The target is an ogr/Delta-like zinc finger family protein from Photobacterium.

Target sequence: MSTYKPMCPQCHSIHTIIRTSRRTTPTFQTLYCDCLNEHCMTRFVVESATTHIIHSMFEDKPLSIKTSKQEDQLTLNL

Starting binder sequence: SPEEMVENAQANIADIKEMVKNKGPNPEVEEAVKKGLPQAEQLVDEAAEIAKEGPEAEDEVQKIVDQAIDIINPIYKIIIKVYG

This is the structural model for those sequences.
């Protein structure tokens, strides 16, 4: 099973490991990472966030034609 | 969550095993795996048991997983050195 390998921000190597993670909300987590490049060995943080829903089975209307209020008549992810 | 921490550590161990399986024998890699991987597996198994206690176990699970990752990192470095 492969794991997600964040690219090191210093040397751009993909030889990295996620040491641990903290999920502060259901849609946001912080990943604490090590670069395994022996010439770099940077420790870095990745913040991963779900920002928008494109589609959900819990929606009962088409994205392009529904508004609930004038201020929300067009949402970015519709 | 404690469960996600355990799953990540388990995935790292599985990744090492797959890389060793697919890349052919090397004495330095085999020695590193033999000395370290069983210990890392034991720590992750302990962390998995503690994770069943629920979200309040997060700090304890993180400490144990952190120890396991400290064992895993040198093994990864040897694998990268040998196999590229």
């Amino acid at each position: 099973m492969s794991t997600y390998k964040p690219m090191c921000p210093q040397c751009h190597s993909i030889h990295t490991i996620i040491r641990t993670s903290r999920r502060t909300t259901p849609t946001f987590q912080t990943l604490y990472c090590d670069c395994l490049n022996e010439h770099c060995m940077t420790r870095f943080v990745v913040e991963s966030a779900t920002t928008h829903i494109i589609h959900s089975m819990f929606e009962d209307k088409p994205l392009s034609i529904k508004t609930s209020k004038q201020e929300d008549q067009l949402t970015l992810n519709l | 969550s404690p469960e996600e921490m355990v799953e990540n550590a388990q995935a790292n161990i599985a990744d090492i095993k797959e890389m060793v399986k697919n890349k052919g024998p090397n004495p330095e890699v085999e020695e590193a795996v033999k000395k370290g991987l069983p210990q890392a597996e034991q720590l992750v198994d302990e962390a998995a048991e503690i994770a069943k206690e629920g979200p309040e176990a997060e700090d304890e699970v993180q400490k144990i997983v952190d120890q396991a990752i400290d064992i895993i990192n040198p093994i990864y470095k040897i694998i990268i050195k040998v196999y590229g």

None of these binders has been made or tested, so all structures and effects on binding are predictions.

## Step 1: E4M, D70E and I72F

Mutations are always in the binder. Here E4, in helix 1, packs against target R23 and forms a salt bridge with it. In helix 3, D70 pairs with target R19, while I72 only grazes target I17.

Predicted effect on affinity: strongly detrimental. The variant cannot be placed reliably on the target, so its contacts are unknown. Disturbing two salt bridges may be responsible, but the three mutations cannot be separated. The starting design remains the baseline, the best design so far.

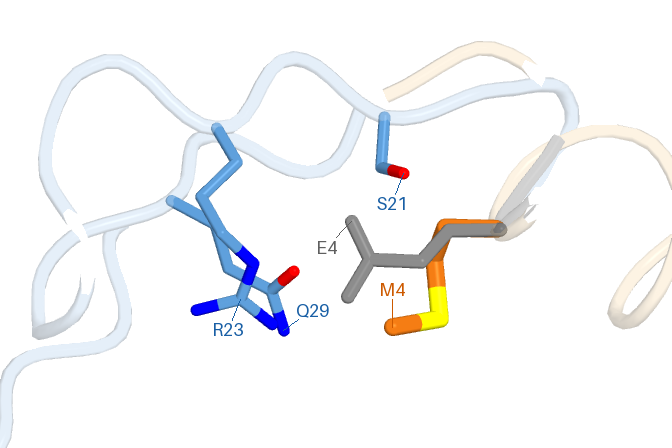
E4M, with the variant overlaid on the earlier pose near target S21, R23 and Q29; close-ups show the old side chain in gray, the new in orange and target residues in blue. Dashes in these pictures mark polar contacts in a single prediction; a bond that most other predictions lack is treated as absent in the text.

## Step 2: N8S

N8, in helix 1, packs against target I18 and hydrogen-bonds to its backbone.

When binding is computed, N8S hurts it badly and is discarded. Again, no dependable pose emerges. Serine is shorter and lacks an amide, so it probably cannot replace asparagine's hydrogen bonding to the target strand.

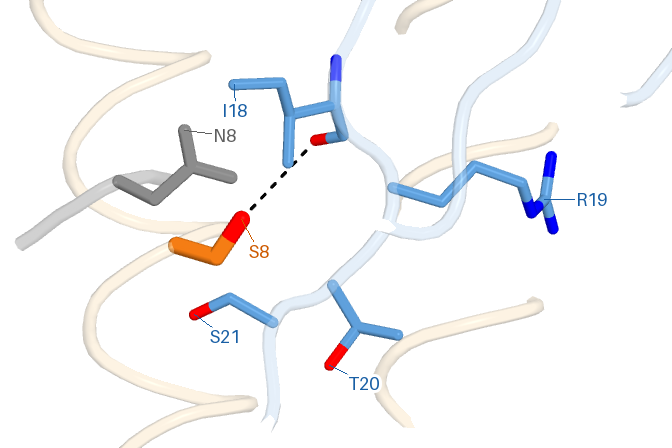
N8S beside target I18, R19, T20 and S21.

## Step 3: K77I

K77, in helix 3, rests against target L36.

For predicted binding, K77I is beneficial, and it joins the baseline. Isoleucine keeps the L36 contact and adds target M41, although binder E18 loses a hydrogen bond to the backbone of target M1. A branched hydrocarbon likely suits this nonpolar patch better than a flexible, charged lysine.

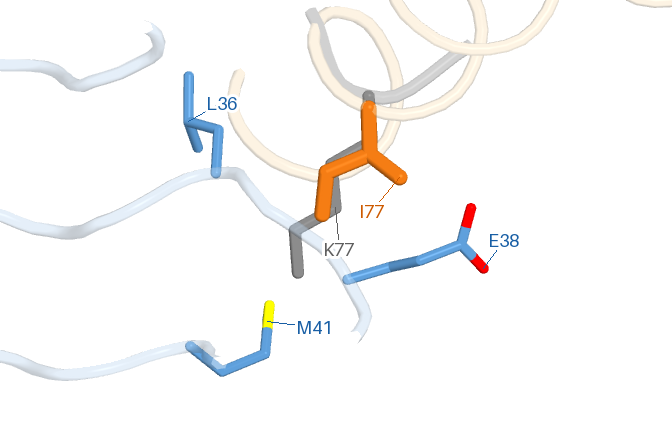
K77I with target L36, E38 and M41.

## Step 4: I69A and G84N

I69, in helix 3, packs against target I17 and R19. G84, at the binder's C-terminus, has no lasting contact.

Our model estimates that the pair leaves binding about the same, so the baseline stands. A69 retains only R19, and N84 makes no steady contact. Along helix 1, hydrogen bonding shifts from target I18 and R19 to T20 and S21, and binder D15 loses its salt bridge to target K5. Bulk at position 69 appears dispensable.

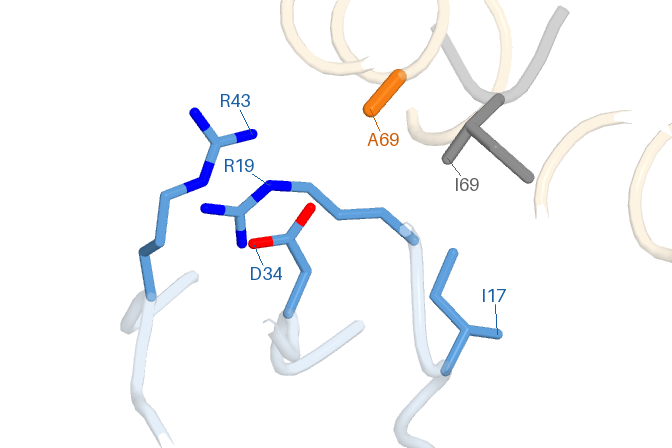
I69A among target I17, R19, D34 and R43.

## Step 5: G84N

The terminal glycine, which has no steady partner, now changes alone.

Expected effect on affinity: essentially none, and the mutation is not kept. N84 does hydrogen-bond to target H15, but a bond at a mobile chain end may barely repay the cost of displacing water. This also suggests that I69A is roughly neutral in step 4.

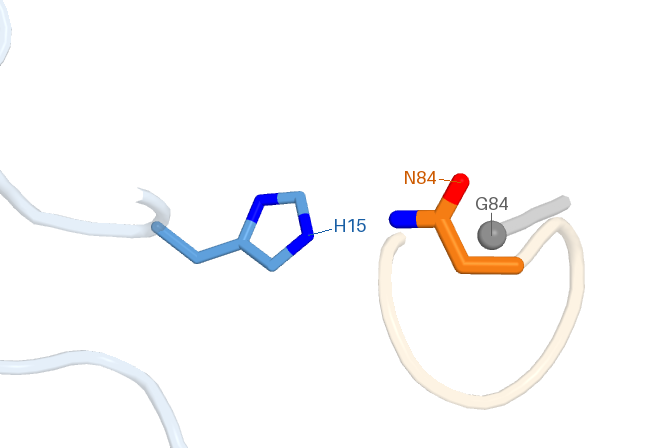
G84N near target H15.

## Step 6: K81R

K81, late in helix 3, makes only glancing contact with target E38.

In the calculation, K81R neither helps nor hurts binding appreciably, and the baseline is unchanged. Arginine forms a salt bridge with E38, and binder I77 now packs against E38 too. The charges are complementary, but water may compete well for this pair.

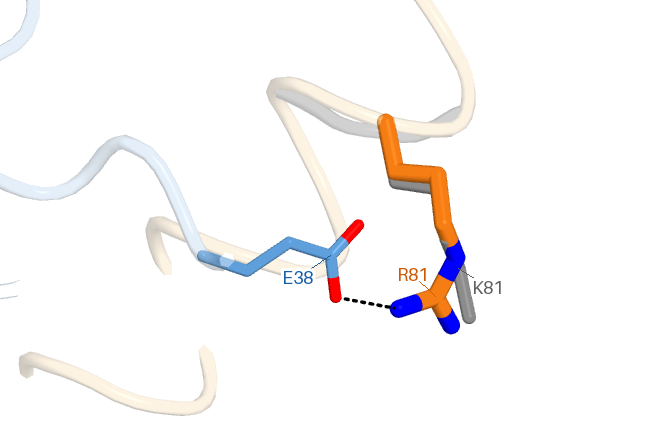
K81R beside target E38.

## Step 7: E58W and D59V

These neighboring acids in helix 3 both form salt bridges with target R22, and E58 also packs against it.

For modelled binding, the pair is detrimental and is dropped. W58 still lies against R22, but V59 loses touch with the target, and binder M5 and Q62 lose their R22 contacts. Nonpolar packing seems a poor substitute for negative charge around this arginine.

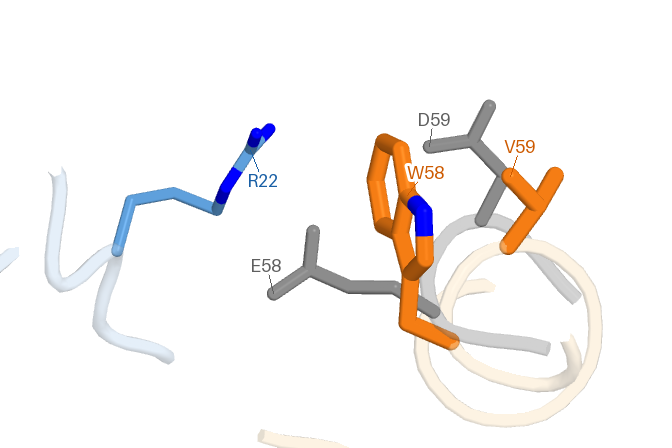
E58W and D59V around target R22.

## Step 8: Q62A and K81R

Q62, in helix 3, packs against target T20 and hydrogen-bonds to R22. K81 skims target E38.

Our model estimates that these mutations boost binding, and both enter the baseline. A62 hardly reaches R22, and binder E58 loses its salt bridge there, while the E38 contacts of step 6 return. Since K81R alone is neutral, the gain probably comes from Q62A or from the combination. The contacts do not explain it, though alanine's preference for helices could contribute.

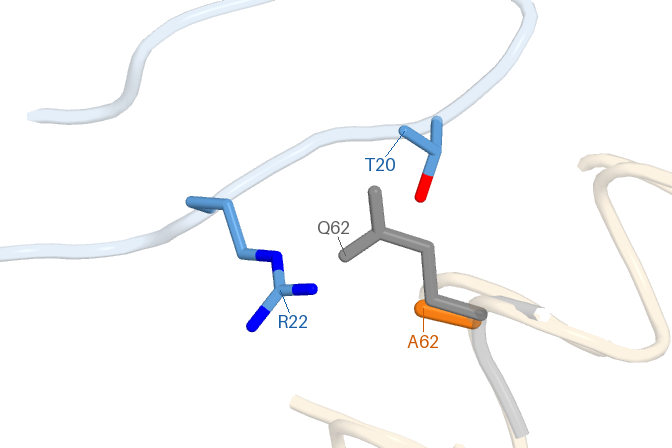
Q62A near target T20 and R22.

## Step 9: A11S, N73R and Y76Q

A11, in helix 1, brushes target T3. In helix 3, N73 hydrogen-bonds to target D34 and packs against L36, while Y76 covers target I17 and L36.

Predicted effect on affinity: severely detrimental, so none is retained. S11 gains a hydrogen bond to T3. R73 pairs with D34 but brings positive charge close to target R43, and Q76 loses I17. Binder N12 also loses its hydrogen bond to the I18 backbone, and D15 its salt bridge. Charge repulsion and lost aromatic packing are both plausible causes.

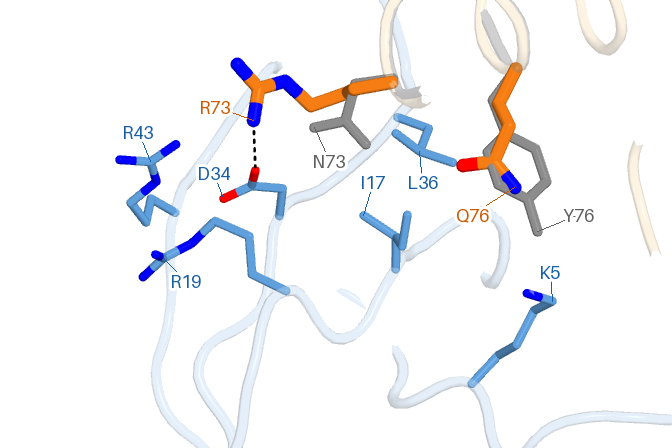
N73R and Y76Q with target K5, I17, R19, D34, L36 and R43.

## Step 10: E58D, R81F and G84A

In this baseline, E58 packs against target R22, R81 pairs with target E38, and G84 has no stable partner.

When binding is computed, this trio hurts it greatly and is set aside. D58 forms a salt bridge with R22, but neither F81 nor A84 engages the target. Binder I77 loses E38, and N12 again loses its bond to the I18 backbone. Those losses may outweigh the new charge pair, though no single mutation can be blamed.

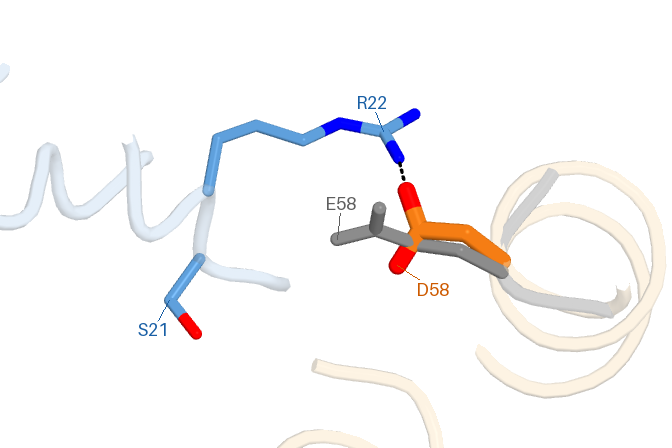
D58, from the mutation E58D, beside target S21 and R22.

## Step 11: D70E

D70, in the middle of helix 3, forms a salt bridge with target R19.

For predicted binding, D70E is highly detrimental, and aspartate stays. E70 scarcely touches R19, and a restored salt bridge between binder E58 and target R22 does not compensate. The charge is unchanged, so the extra methylene probably misplaces the carboxylate. This mutation alone could account for step 1.

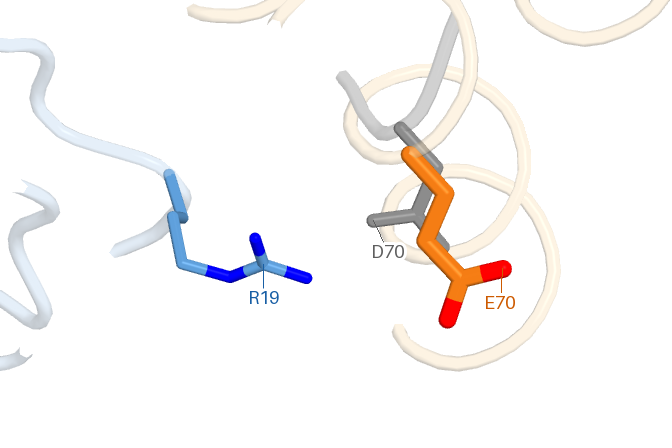
D70E next to target R19.

## Step 12: N8L, N73T and R81Y

N8 hydrogen-bonds to the backbone of target I18, N73 contacts target D34 and L36, and R81 pairs with target E38.

Our model estimates that the set diminishes binding, and the baseline stands. L8 packs against I18 and T20, but its side chain cannot hydrogen-bond. T73 only grazes R19 and L36, Y81 finds no partner, and binder I77 loses E38. Each position gives up a polar interaction, so the cost may be shared.

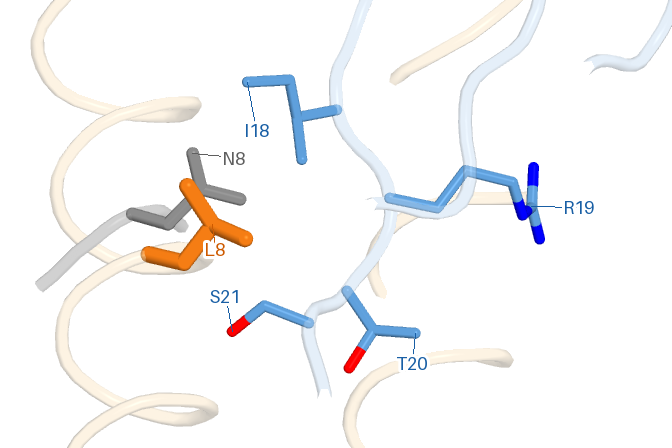
N8L against target I18, R19, T20 and S21.

## Step 13: E18Q and D59K

E18, in helix 1, no longer has a steady contact. D59 pairs with target R22.

Expected effect on affinity: detrimental, and neither mutation is kept. Neither new residue holds the target, and binder M5 and E58 stop packing against R22. Reversing the charge beside an arginine is the likelier cause, consistent with the loss of D59 in step 7.

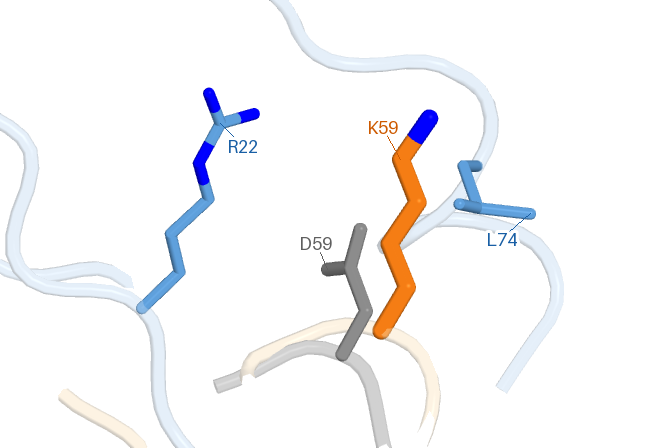
D59K with target R22 and L74.

## Step 14: N73Y and I80Y

N73 hydrogen-bonds to target D34 and touches L36. Farther along helix 3, I80 packs against target H15 and L36.

In the calculation, the two tyrosines hurt binding and are discarded. Y73 packs against D34, L36 and M41 without the hydrogen bond, while Y80 keeps the same partners. Binder R81 adds packing against E38, but N12 and I69 lose target I17, and I77 loses M41. The larger rings may prevent neighboring residues from settling onto the target.

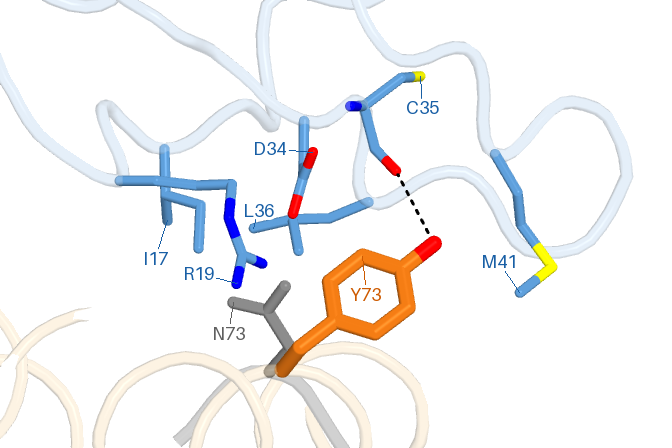
N73Y among target I17, R19, D34, C35, L36 and M41.

## Step 15: E4R, D70Q and I80V

E4 and D70 form salt bridges with target R23 and R19, respectively, and I80 lies against target H15 and L36.

For modelled binding, this combination is very detrimental and goes no further. The predicted pose is too uncertain to read contacts from. Reversing one acid's charge and neutralizing another likely removes attraction to the arginines, while any cost of the smaller valine remains unresolved.

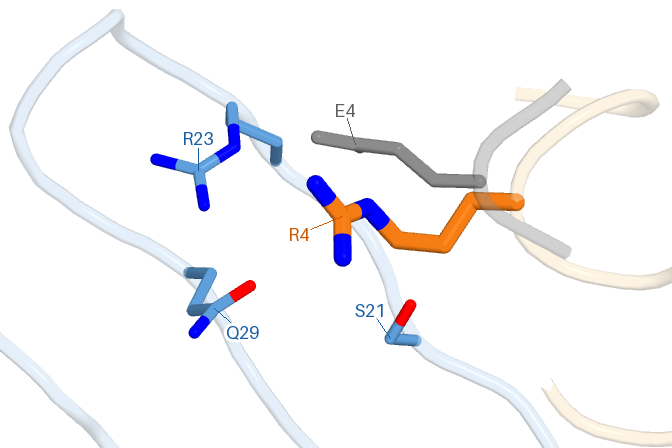
E4R near target S21, R23 and Q29.

## Step 16: D15E, I69A and N73S

D15, in helix 1, pairs with target K5. I69 packs against target I17 and R19, and N73 contacts target D34 and L36.

Our model estimates that these mutations boost binding, and all three join the baseline. E15 keeps the K5 salt bridge, A69 keeps R19, and S73 keeps the D34 hydrogen bond. Some packing against I17 and L36 is lost, including binder N12's contact with I17. Smaller side chains may let helix 3 sit more comfortably, but the contacts show no clear gain, and no mutation can be credited alone.

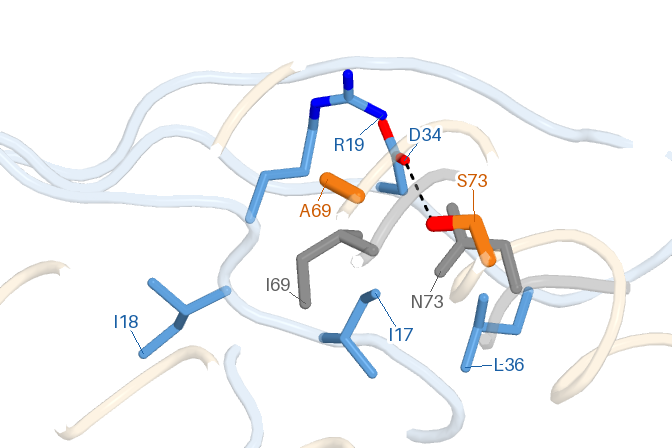
N73S and I69A with target I17, I18, R19, D34 and L36.

## What the target wants

The best design comes from step 16. It carries D15E, Q62A, I69A, N73S, K77I and K81R, and is predicted to bind far better than the start, with a confidently modelled interface.

Final binder sequence: SPEEMVENAQANIAEIKEMVKNKGPNPEVEEAVKKGLPQAEQLVDEAAEIAKEGPEAEDEVAKIVDQAADIISPIYIIIIRVYG

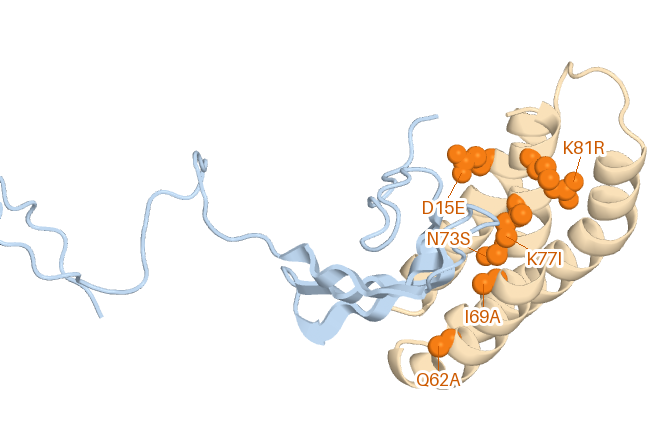
The final complex, with the target in pale blue, the binder in pale orange and side chains that differ from the start as orange spheres.

The predictions favor acids facing the target's basic residues: binder E4 at R23, E15 at K5, E58 and D59 at R22, and D66 and D70 at R19. Length matters at position 70, where even glutamate is costly. Binder N8 and N12 supply amides that hydrogen-bond to the target backbone around I18, and N8 tolerates shortening to serine poorly.

They also favor nonpolar packing around target L36, supplied by binder Y76, I77 and I80, with isoleucine at 77 the one gain shown by a single mutation. Alanine suffices at binder positions 62 and 69, and position 73 appears to suit a compact hydrogen-bond donor to target D34. Binder R81 complements target E38, though it brings no clear predicted benefit alone.

The changes to avoid, judging mostly from combined mutations, are neutral or positive replacements for the acids facing arginines, bulky residues at 73 and aromatic rings at 81.